How can a binder grip a surface where greasy side chains lie among charged ones, on helices and loops alike? It has to cover the hydrocarbon while leaving polar groups with water or a partner. That is the problem posed by this site on a post-transcriptional regulator from Bacillota.

Target sequence: MTKEEIWEMTLPRYLRNDIEAYVKGVEENSSLLDCLWGEVYGSINSALYSYVISDEQARFLRKKYLGINLEDDEHVD

Starting nanobody, the initial working design: QLQLVESGGGLVQAGGSMRLSCAASRNVRYMEMGWHRQAPGKQRELVAKISRVETATADSVKGRFTISRDNTKNTVYLQMNSLKVEDTAVYYCAADLFSGSLSYWGQGTQVTVSS

This is the structural model for those sequences.
Amino acid sequence: MTKEEIWEMTLPRYLRNDIEAYVKGVEENSSLLDCLWGEVYGSINSALYSYVISDEQARFLRKKYLGINLEDDEHVD
Amino acid sequence: QLQLVESGGGLVQAGGSMRLSCAASRNVRYMEMGWHRQAPGKQRELVAKISRVETATADSVKGRFTISRDNTKNTVYLQMNSLKVEDTAVYYCAADLFSGSLSYWGQGTQVTVSS
């Protein structure tokens, strides 16, 4: 497991639940994906603004799960 | 599983344009989709990628290549303009789940740019 995957295990349950539901929904091609995506986005914001995660950590989750800031992790020349 | 099939490659004159298509066997709107290329004797490189909300394009092709998607056809496109001989490569479509946890690749399509 990567350092980031280990840290993700320490996230609040509400955020981990939303991520797990979204990941499963993508894998199963769920009809609810717009809602599931939005719930992950909202739960990341809740964790950020309650100071449970940092700005950098929120940016990582948004990139990994939601495709936001797509240029951040790879050098797209 | 997910199957990706590239099409649209071929021979084109330098300065010309070409559009590649990547047909997916299911909805890929929520996946990170990308185009990669591999020239003879070189490592495969990322050309462009698209998420549900954003796109990103490699600096070497920025302003010349545009990635786009038609979710009603489960198809991702690469519009290539102002083609150069150095763009000659096999172009691969890829789909990625959540930062590389699971990746799917097409068979590739040859693009040859003649001077």
């Amino acid at each position: 497991m990567t350092k980031e995957e280990i840290w993700e295990m320490t996230l609040p349950r509400y955020l981990r639940n939303d991520i797990e539901a979204y990941v499963k929904g993508v894998e199963e091609n769920s009809s609810l994906l717009d809602c599931l995506w939005g719930e992950v986005y909202g739960s990341i914001n809740s964790a950020l603004y309650s100071y449970v995660i940092s700005d950098e950590q929120a940016r990582f989750l948004r990139k990994k799960y939601l495709g936001i800031n797509l240029e951040d992790d790879e050098h797209v020349d | 599983q997910l199957q990706l099939v590239e099409s649209g490659g071929g021979l084109v004159q330098a300065g010309g344009s070409m559009r590649l298509s990547c047909a997916a066997s299911r909805n890929v709107r929520y996946m990170e989709m990308g185009w990669h290329r591999q020239a003879p004797g070189k490592q495969r490189e990322l050309v462009a990628k698209i998420s549900r909300v954003e796109t990103a394009t490699a600096d070497s092709v920025k302003g010349r290549f545009t990635i786009s998607r038609d979710n009603t056809k489960n198809t991702v496109y690469l519009q290539m303009n102002s083609l150069k001989v150095e763009d000659t490569a096999v172009y691969y479509c890829a789909a990625d789940l959540f930062s590389g946890s699971l990746s799917y690749w097409g068979q590739g399509t040859q693009v040859t740019v003649s001077s």

All structures and binding effects described here are computed, and none is measured. Numbering runs sequentially along each chain, with no antibody scheme.

## Positions 51 and 52

What comes of isoleucine in place of Ser51 and lysine in place of Arg52, both in CDR2?

The candidate underperforms badly in silico and has no reliable pose. Ser51 normally hydrogen-bonds to the target's Gly67 backbone, while Arg52 forms a salt bridge with target Asp34 and lies against its Trp37. Lysine keeps the charge but may lack the flat surface that suits tryptophan, though either change could be responsible.

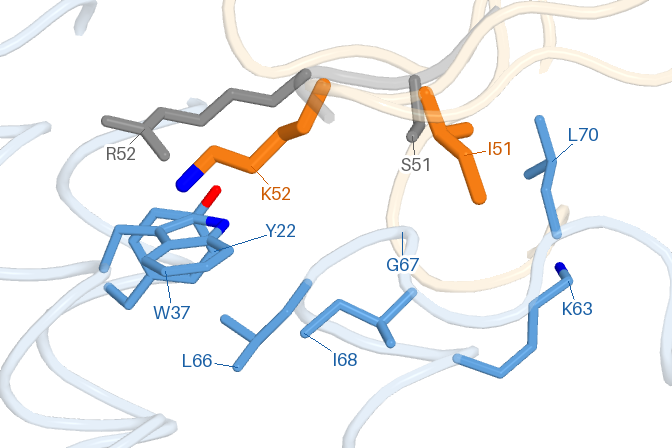
Ile51 and Lys52 (orange) overlaid on the earlier pose, with old side chains in gray and target residues, including Trp37 and Gly67, in blue. Each close-up shows one of several predicted models, with close polar atoms joined by dashes; the text follows the consensus of the predictions, so the two can differ.

## Positions 32 and 57

What about phenylalanine in place of Glu32 in CDR1, with tyrosine in place of Thr57 in CDR2?

This pair outperforms the working design in silico and is kept. Glu32 touches target Leu70, whereas Phe32 lies along target Lys64, Tyr65, Leu66 and Gly67. A ring is probably easier to bury here than a carboxylate. Position 57 makes no lasting contact either way, and binder Lys62 gains a salt bridge to target Glu71.

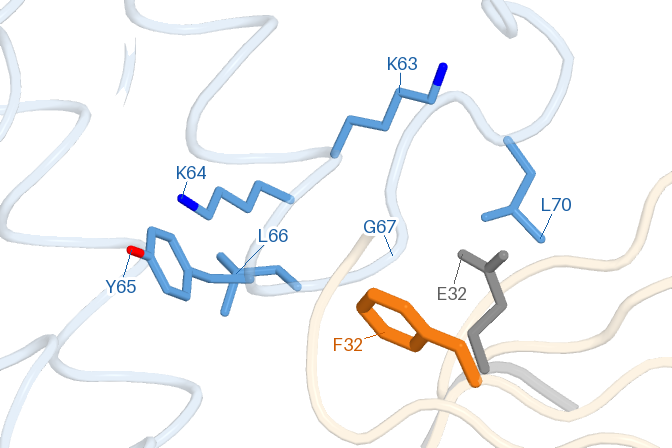
Phenylalanine in place of Glu32, beside target Lys64, Tyr65 and Gly67.

## Positions 26 and 32

How does CDR1 take glutamine in place of Arg26 and tyrosine in place of Phe32?

In silico, the candidate underperforms by a wide margin. Gln26 loses arginine's hydrogen bonds to the target's Asn29 and Val26 backbone. Tyr32 adds hydrogen bonds to the target backbone at Lys63, Lys64 and Gly67, but these may not repay the lost contacts.

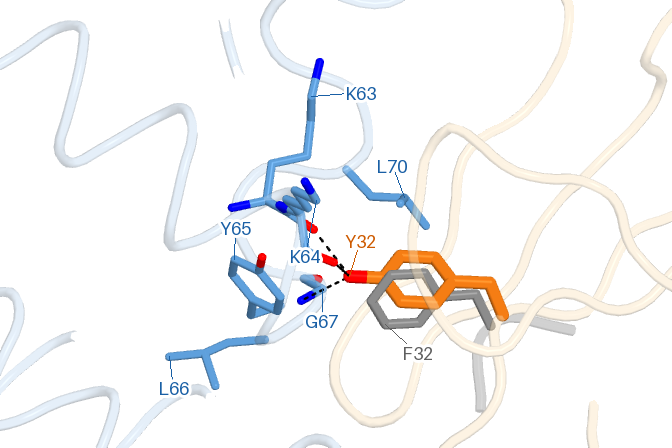
Tyrosine in place of Phe32, with target Lys63, Lys64 and Gly67.

## Positions 49 and 56

What follows from isoleucine in place of Lys49 and valine in place of Ala56?

These CDR2 changes greatly underperform in silico, leaving the pose uncertain. Lys49 hydrogen-bonds to the target's Leu70 backbone, which an isoleucine side chain cannot do. Ala56 rests on target Leu70 and Glu71, where valine's early branching might fit awkwardly.

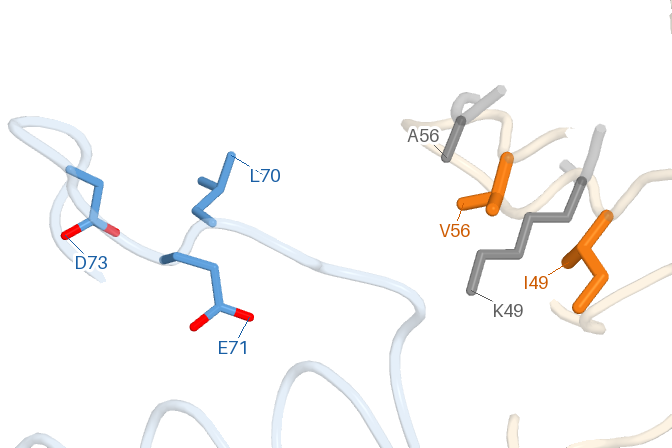
Ile49 and Val56 replacing lysine and alanine, with target Leu70 and Glu71.

## Positions 27 and 54

How do histidine in place of Asn27 and isoleucine in place of Glu54 fare?

Together they underperform severely in silico. Asn27 only grazes target Asn29, while Glu54 hydrogen-bonds to the target backbone at Asn69 and Leu70. Without a dependable pose for the candidate, the cause remains open.

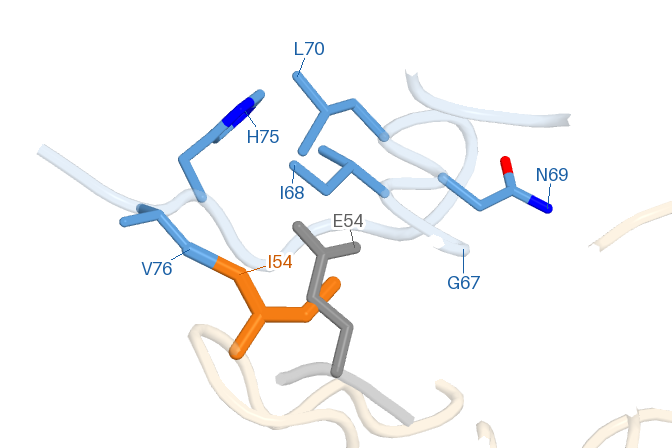
Isoleucine in place of Glu54, with target Ile68, Asn69 and Leu70.

## Positions 26 and 98

What happens with histidine in place of Arg26 and, in CDR3, valine in place of Phe98?

The candidate underperforms sharply in silico and cannot be placed with confidence. The shorter side chains may fail to reach the target's Val26 and Asn29, which arginine contacts, and its Val23, which phenylalanine covers.

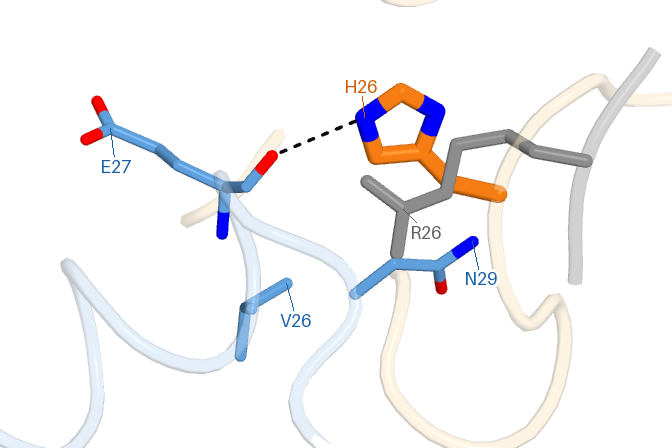
Histidine in place of Arg26, with target Val26, Glu27 and Asn29.

## Positions 32 and 53

What is the effect of glutamate in place of Phe32 and glycine in place of Val53?

This version heavily underperforms in silico, with no trustworthy pose. It gives up both the ring beside target Tyr65 and the valine against target Trp37 and Ile68, so lost hydrophobic packing is a plausible cause.

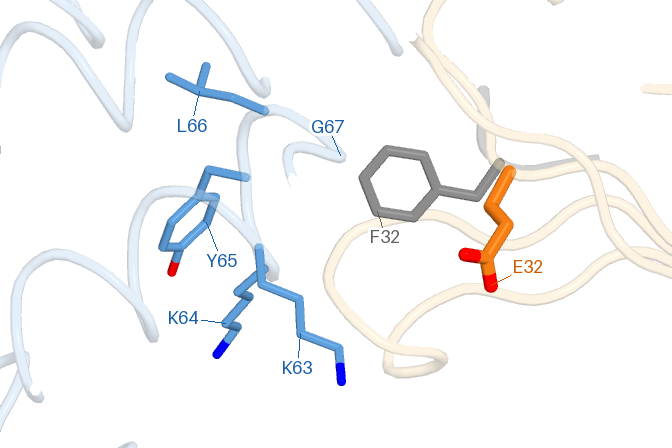
Glutamate in place of Phe32, with target Lys63 through Gly67.

## Positions 32 and 51

Does anything shift with leucine in place of Phe32 and methionine in place of Ser51?

The candidate roughly ties in silico, so the working design stays. Leu32 touches target Leu70 instead of the stretch from Lys64 to Gly67. Met51 loses serine's hydrogen bond but covers target Leu66 and Gly67, perhaps filling space the ring vacates.

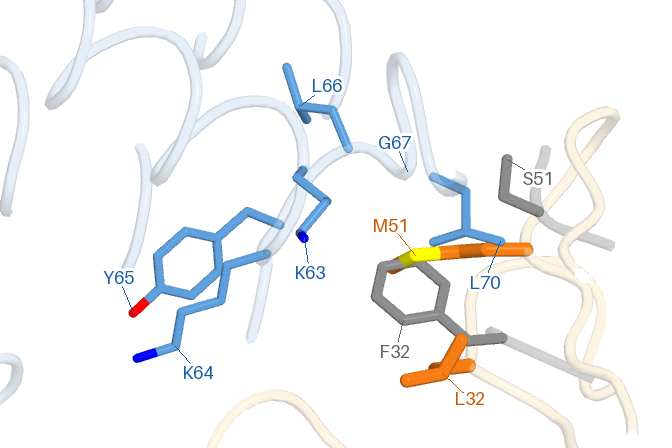
Leu32 and Met51 replacing phenylalanine and serine, with target Leu66, Gly67 and Leu70.

## Positions 26 and 98 again

What about valine in place of Arg26 with leucine in place of Phe98?

In silico, this pair underperforms greatly. Val26 keeps none of arginine's contacts, and Leu98 meets the target at Lys64 and Tyr65 instead of Val23. Either loss could matter.

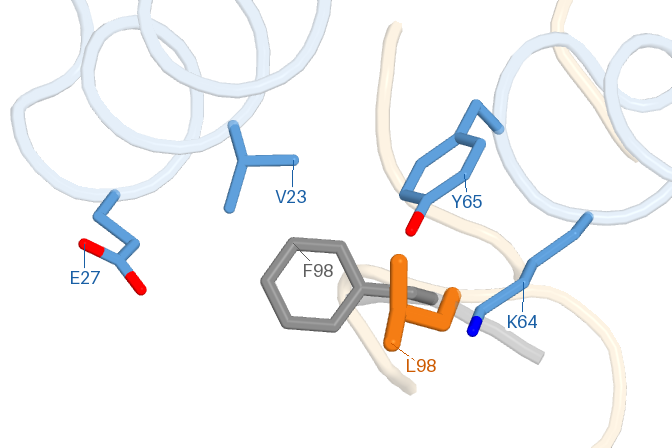
Leucine in place of Phe98, with target Val23, Lys64 and Tyr65.

## Positions 30 and 32

How does CDR1 respond to arginine in place of Tyr30 and proline in place of Phe32?

The candidate underperforms drastically in silico, and its pose is unresolved. Tyr30 nestles among target Tyr22, Leu33 and Trp37 and hydrogen-bonds to target Asp34. Arginine may suit that largely nonpolar patch poorly, and proline may distort the binder's backbone.

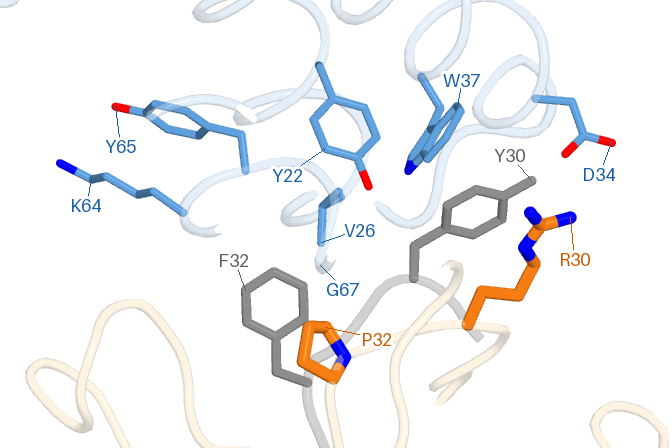
The new Arg30 and Pro32 overlaid on the earlier pose, with target Tyr22, Asp34, Trp37 and Tyr65.

## Positions 26 and 56

Where do tyrosine in place of Arg26 and leucine in place of Ala56 lead?

They underperform the working design in silico. Tyr26 merely brushes target Val26 and Glu27, without arginine's hydrogen bonds, while Leu56 keeps alanine's partners. Binder Tyr30 also loses its packing against target Tyr22 and Trp37, which may add to the cost.

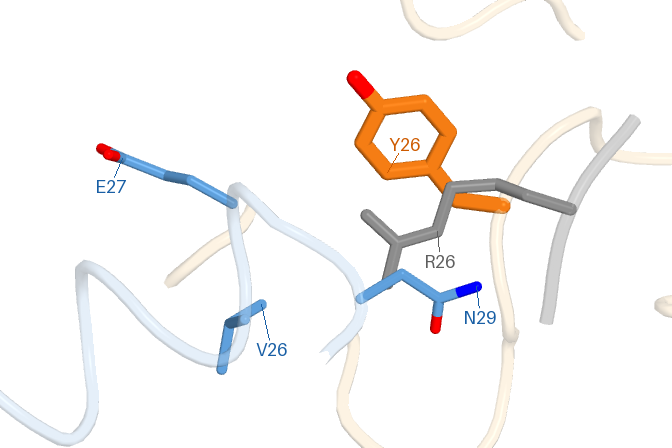
Tyrosine in place of Arg26, with target Val26, Glu27 and Asn29.

## Positions 31 and 99

What comes of leucine in place of Met31 in CDR1 and leucine in place of Ser99 in CDR3?

The candidate outperforms in silico and becomes the working design. Position 31 hardly reaches target Val26 either way. Ser99 touches only target Lys64, whereas Leu99 also meets target Lys63 and forms a backbone-to-backbone hydrogen bond with Lys64. The lysines' hydrocarbon stems plausibly suit leucine, although neither change is tested alone.

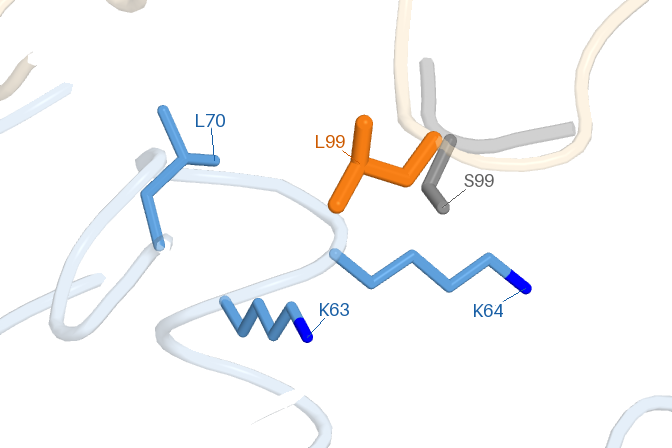
Leucine in place of Ser99, with target Lys63, Lys64 and Leu70.

## Position 51

What does asparagine in place of Ser51 do alone?

It underperforms by a large margin in silico. The hydrogen bond to the target's Gly67 backbone survives, but contact with its Leu70 goes, and binder Ala56 loses target Leu70 and Glu71. The amide may nudge CDR2 away from this loop in a way that flexible methionine avoids.

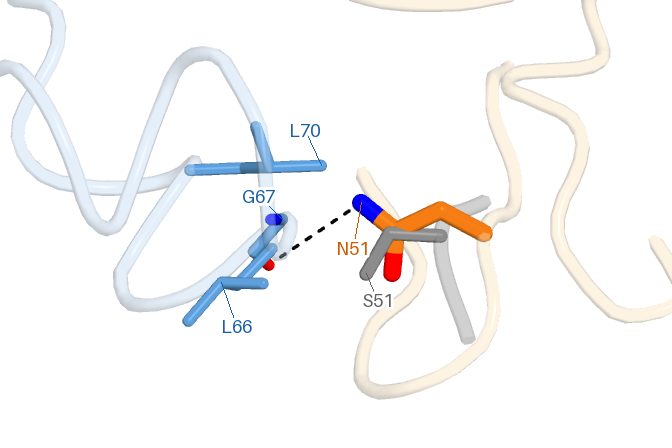
Asparagine in place of Ser51, with target Leu66, Gly67 and Leu70.

## Position 97

Does isoleucine in place of Leu97, in CDR3, make a difference?

It outperforms the working design in silico and is carried forward. Both isomers rest against target Val26 and Glu27, so the contacts do not explain the gain.

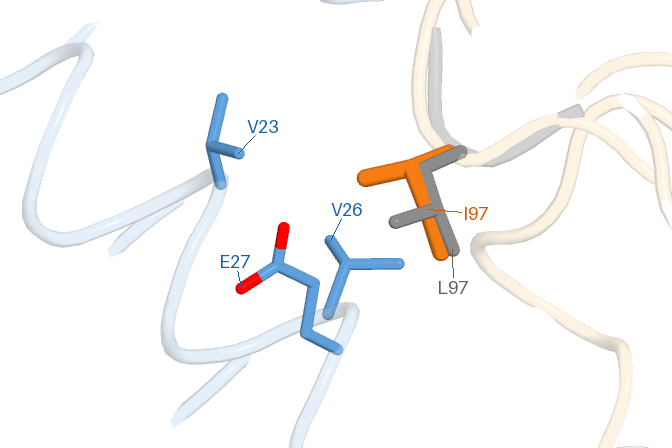
Isoleucine in place of Leu97, with target Val23, Val26 and Glu27.

## Positions 98 and 99

How does CDR3 take methionine in place of Phe98 and tyrosine in place of Leu99?

The pair underperforms badly in silico. Tyr99 keeps leucine's contacts and adds target Leu70. Met98 holds target Lys64 and Tyr65 but loses its Val23, suggesting that the phenyl ring spans these helical surfaces better.

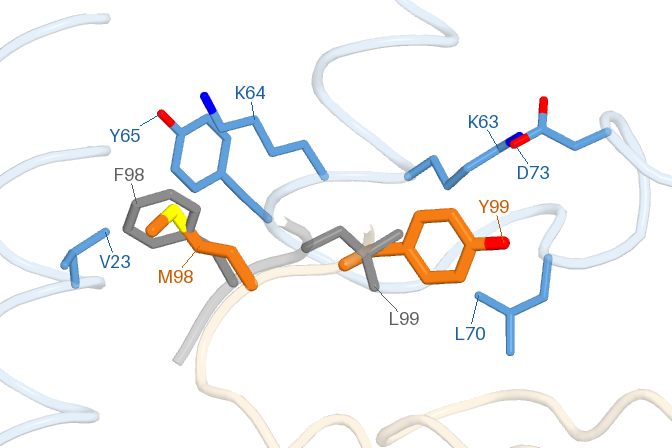
Met98 and Tyr99 replacing phenylalanine and leucine, with target Val23, Lys64, Tyr65 and Leu70.

## Positions 54 and 56

What happens in CDR2 with glycine in place of Glu54 and tyrosine in place of Ala56?

In silico the candidate outperforms, and both changes are kept. Gly54 scarcely meets the target, giving up hydrogen bonds to its Asn69 and Leu70 backbone. Tyr56 lies against target Leu70 but loses its Glu71. Aromatic packing, or having less charge to bury, may outweigh those losses.

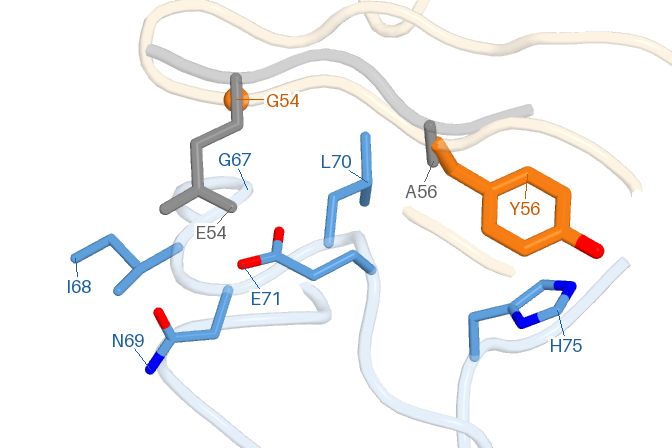
Gly54 and Tyr56 replacing glutamate and alanine, with target Gly67 through Glu71.

## What the target wants

The best design carries Leu31, Phe32, Gly54, Tyr56, Tyr57, Ile97 and Leu99. It far outperforms the start in silico, with a confidently predicted interface.

Final sequence: QLQLVESGGGLVQAGGSMRLSCAASRNVRYLFMGWHRQAPGKQRELVAKISRVGTYYADSVKGRFTISRDNTKNTVYLQMNSLKVEDTAVYYCAADIFLGSLSYWGQGTQVTVSS

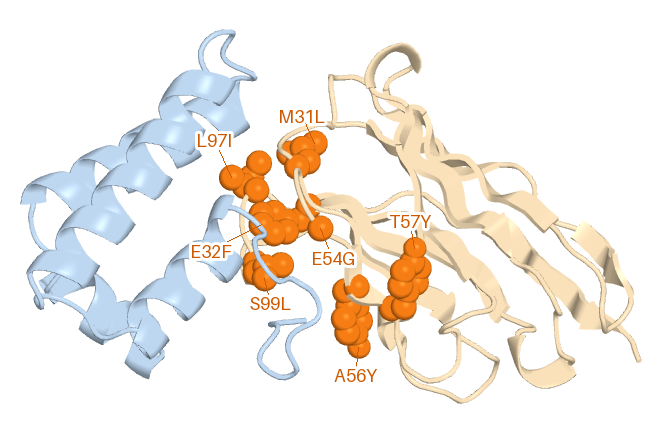
The final complex, with the target pale blue, the binder pale orange and side chains that differ from the start as orange spheres.

In CDR1, the predictions favor Arg26 for hydrogen bonds to target Val26 and Asn29, Tyr30 in the patch around target Trp37, and a hydrophobic side chain at 32. In CDR2, they favor Ser51 beside target Gly67, Arg52 paired with target Asp34, Val53 against target Trp37 and Ile68, and Lys49 and Tyr56 on target Leu70, accompanied by Gly54. In CDR3, they favor a nonpolar run of Ile97, Phe98 and Leu99 across the target's valines and lysine stems.

The clearest thing to avoid is asparagine at 51. Every candidate that replaces Arg26 or Phe98 also underperforms in silico, though those changes always come with another, so their individual costs remain inferred.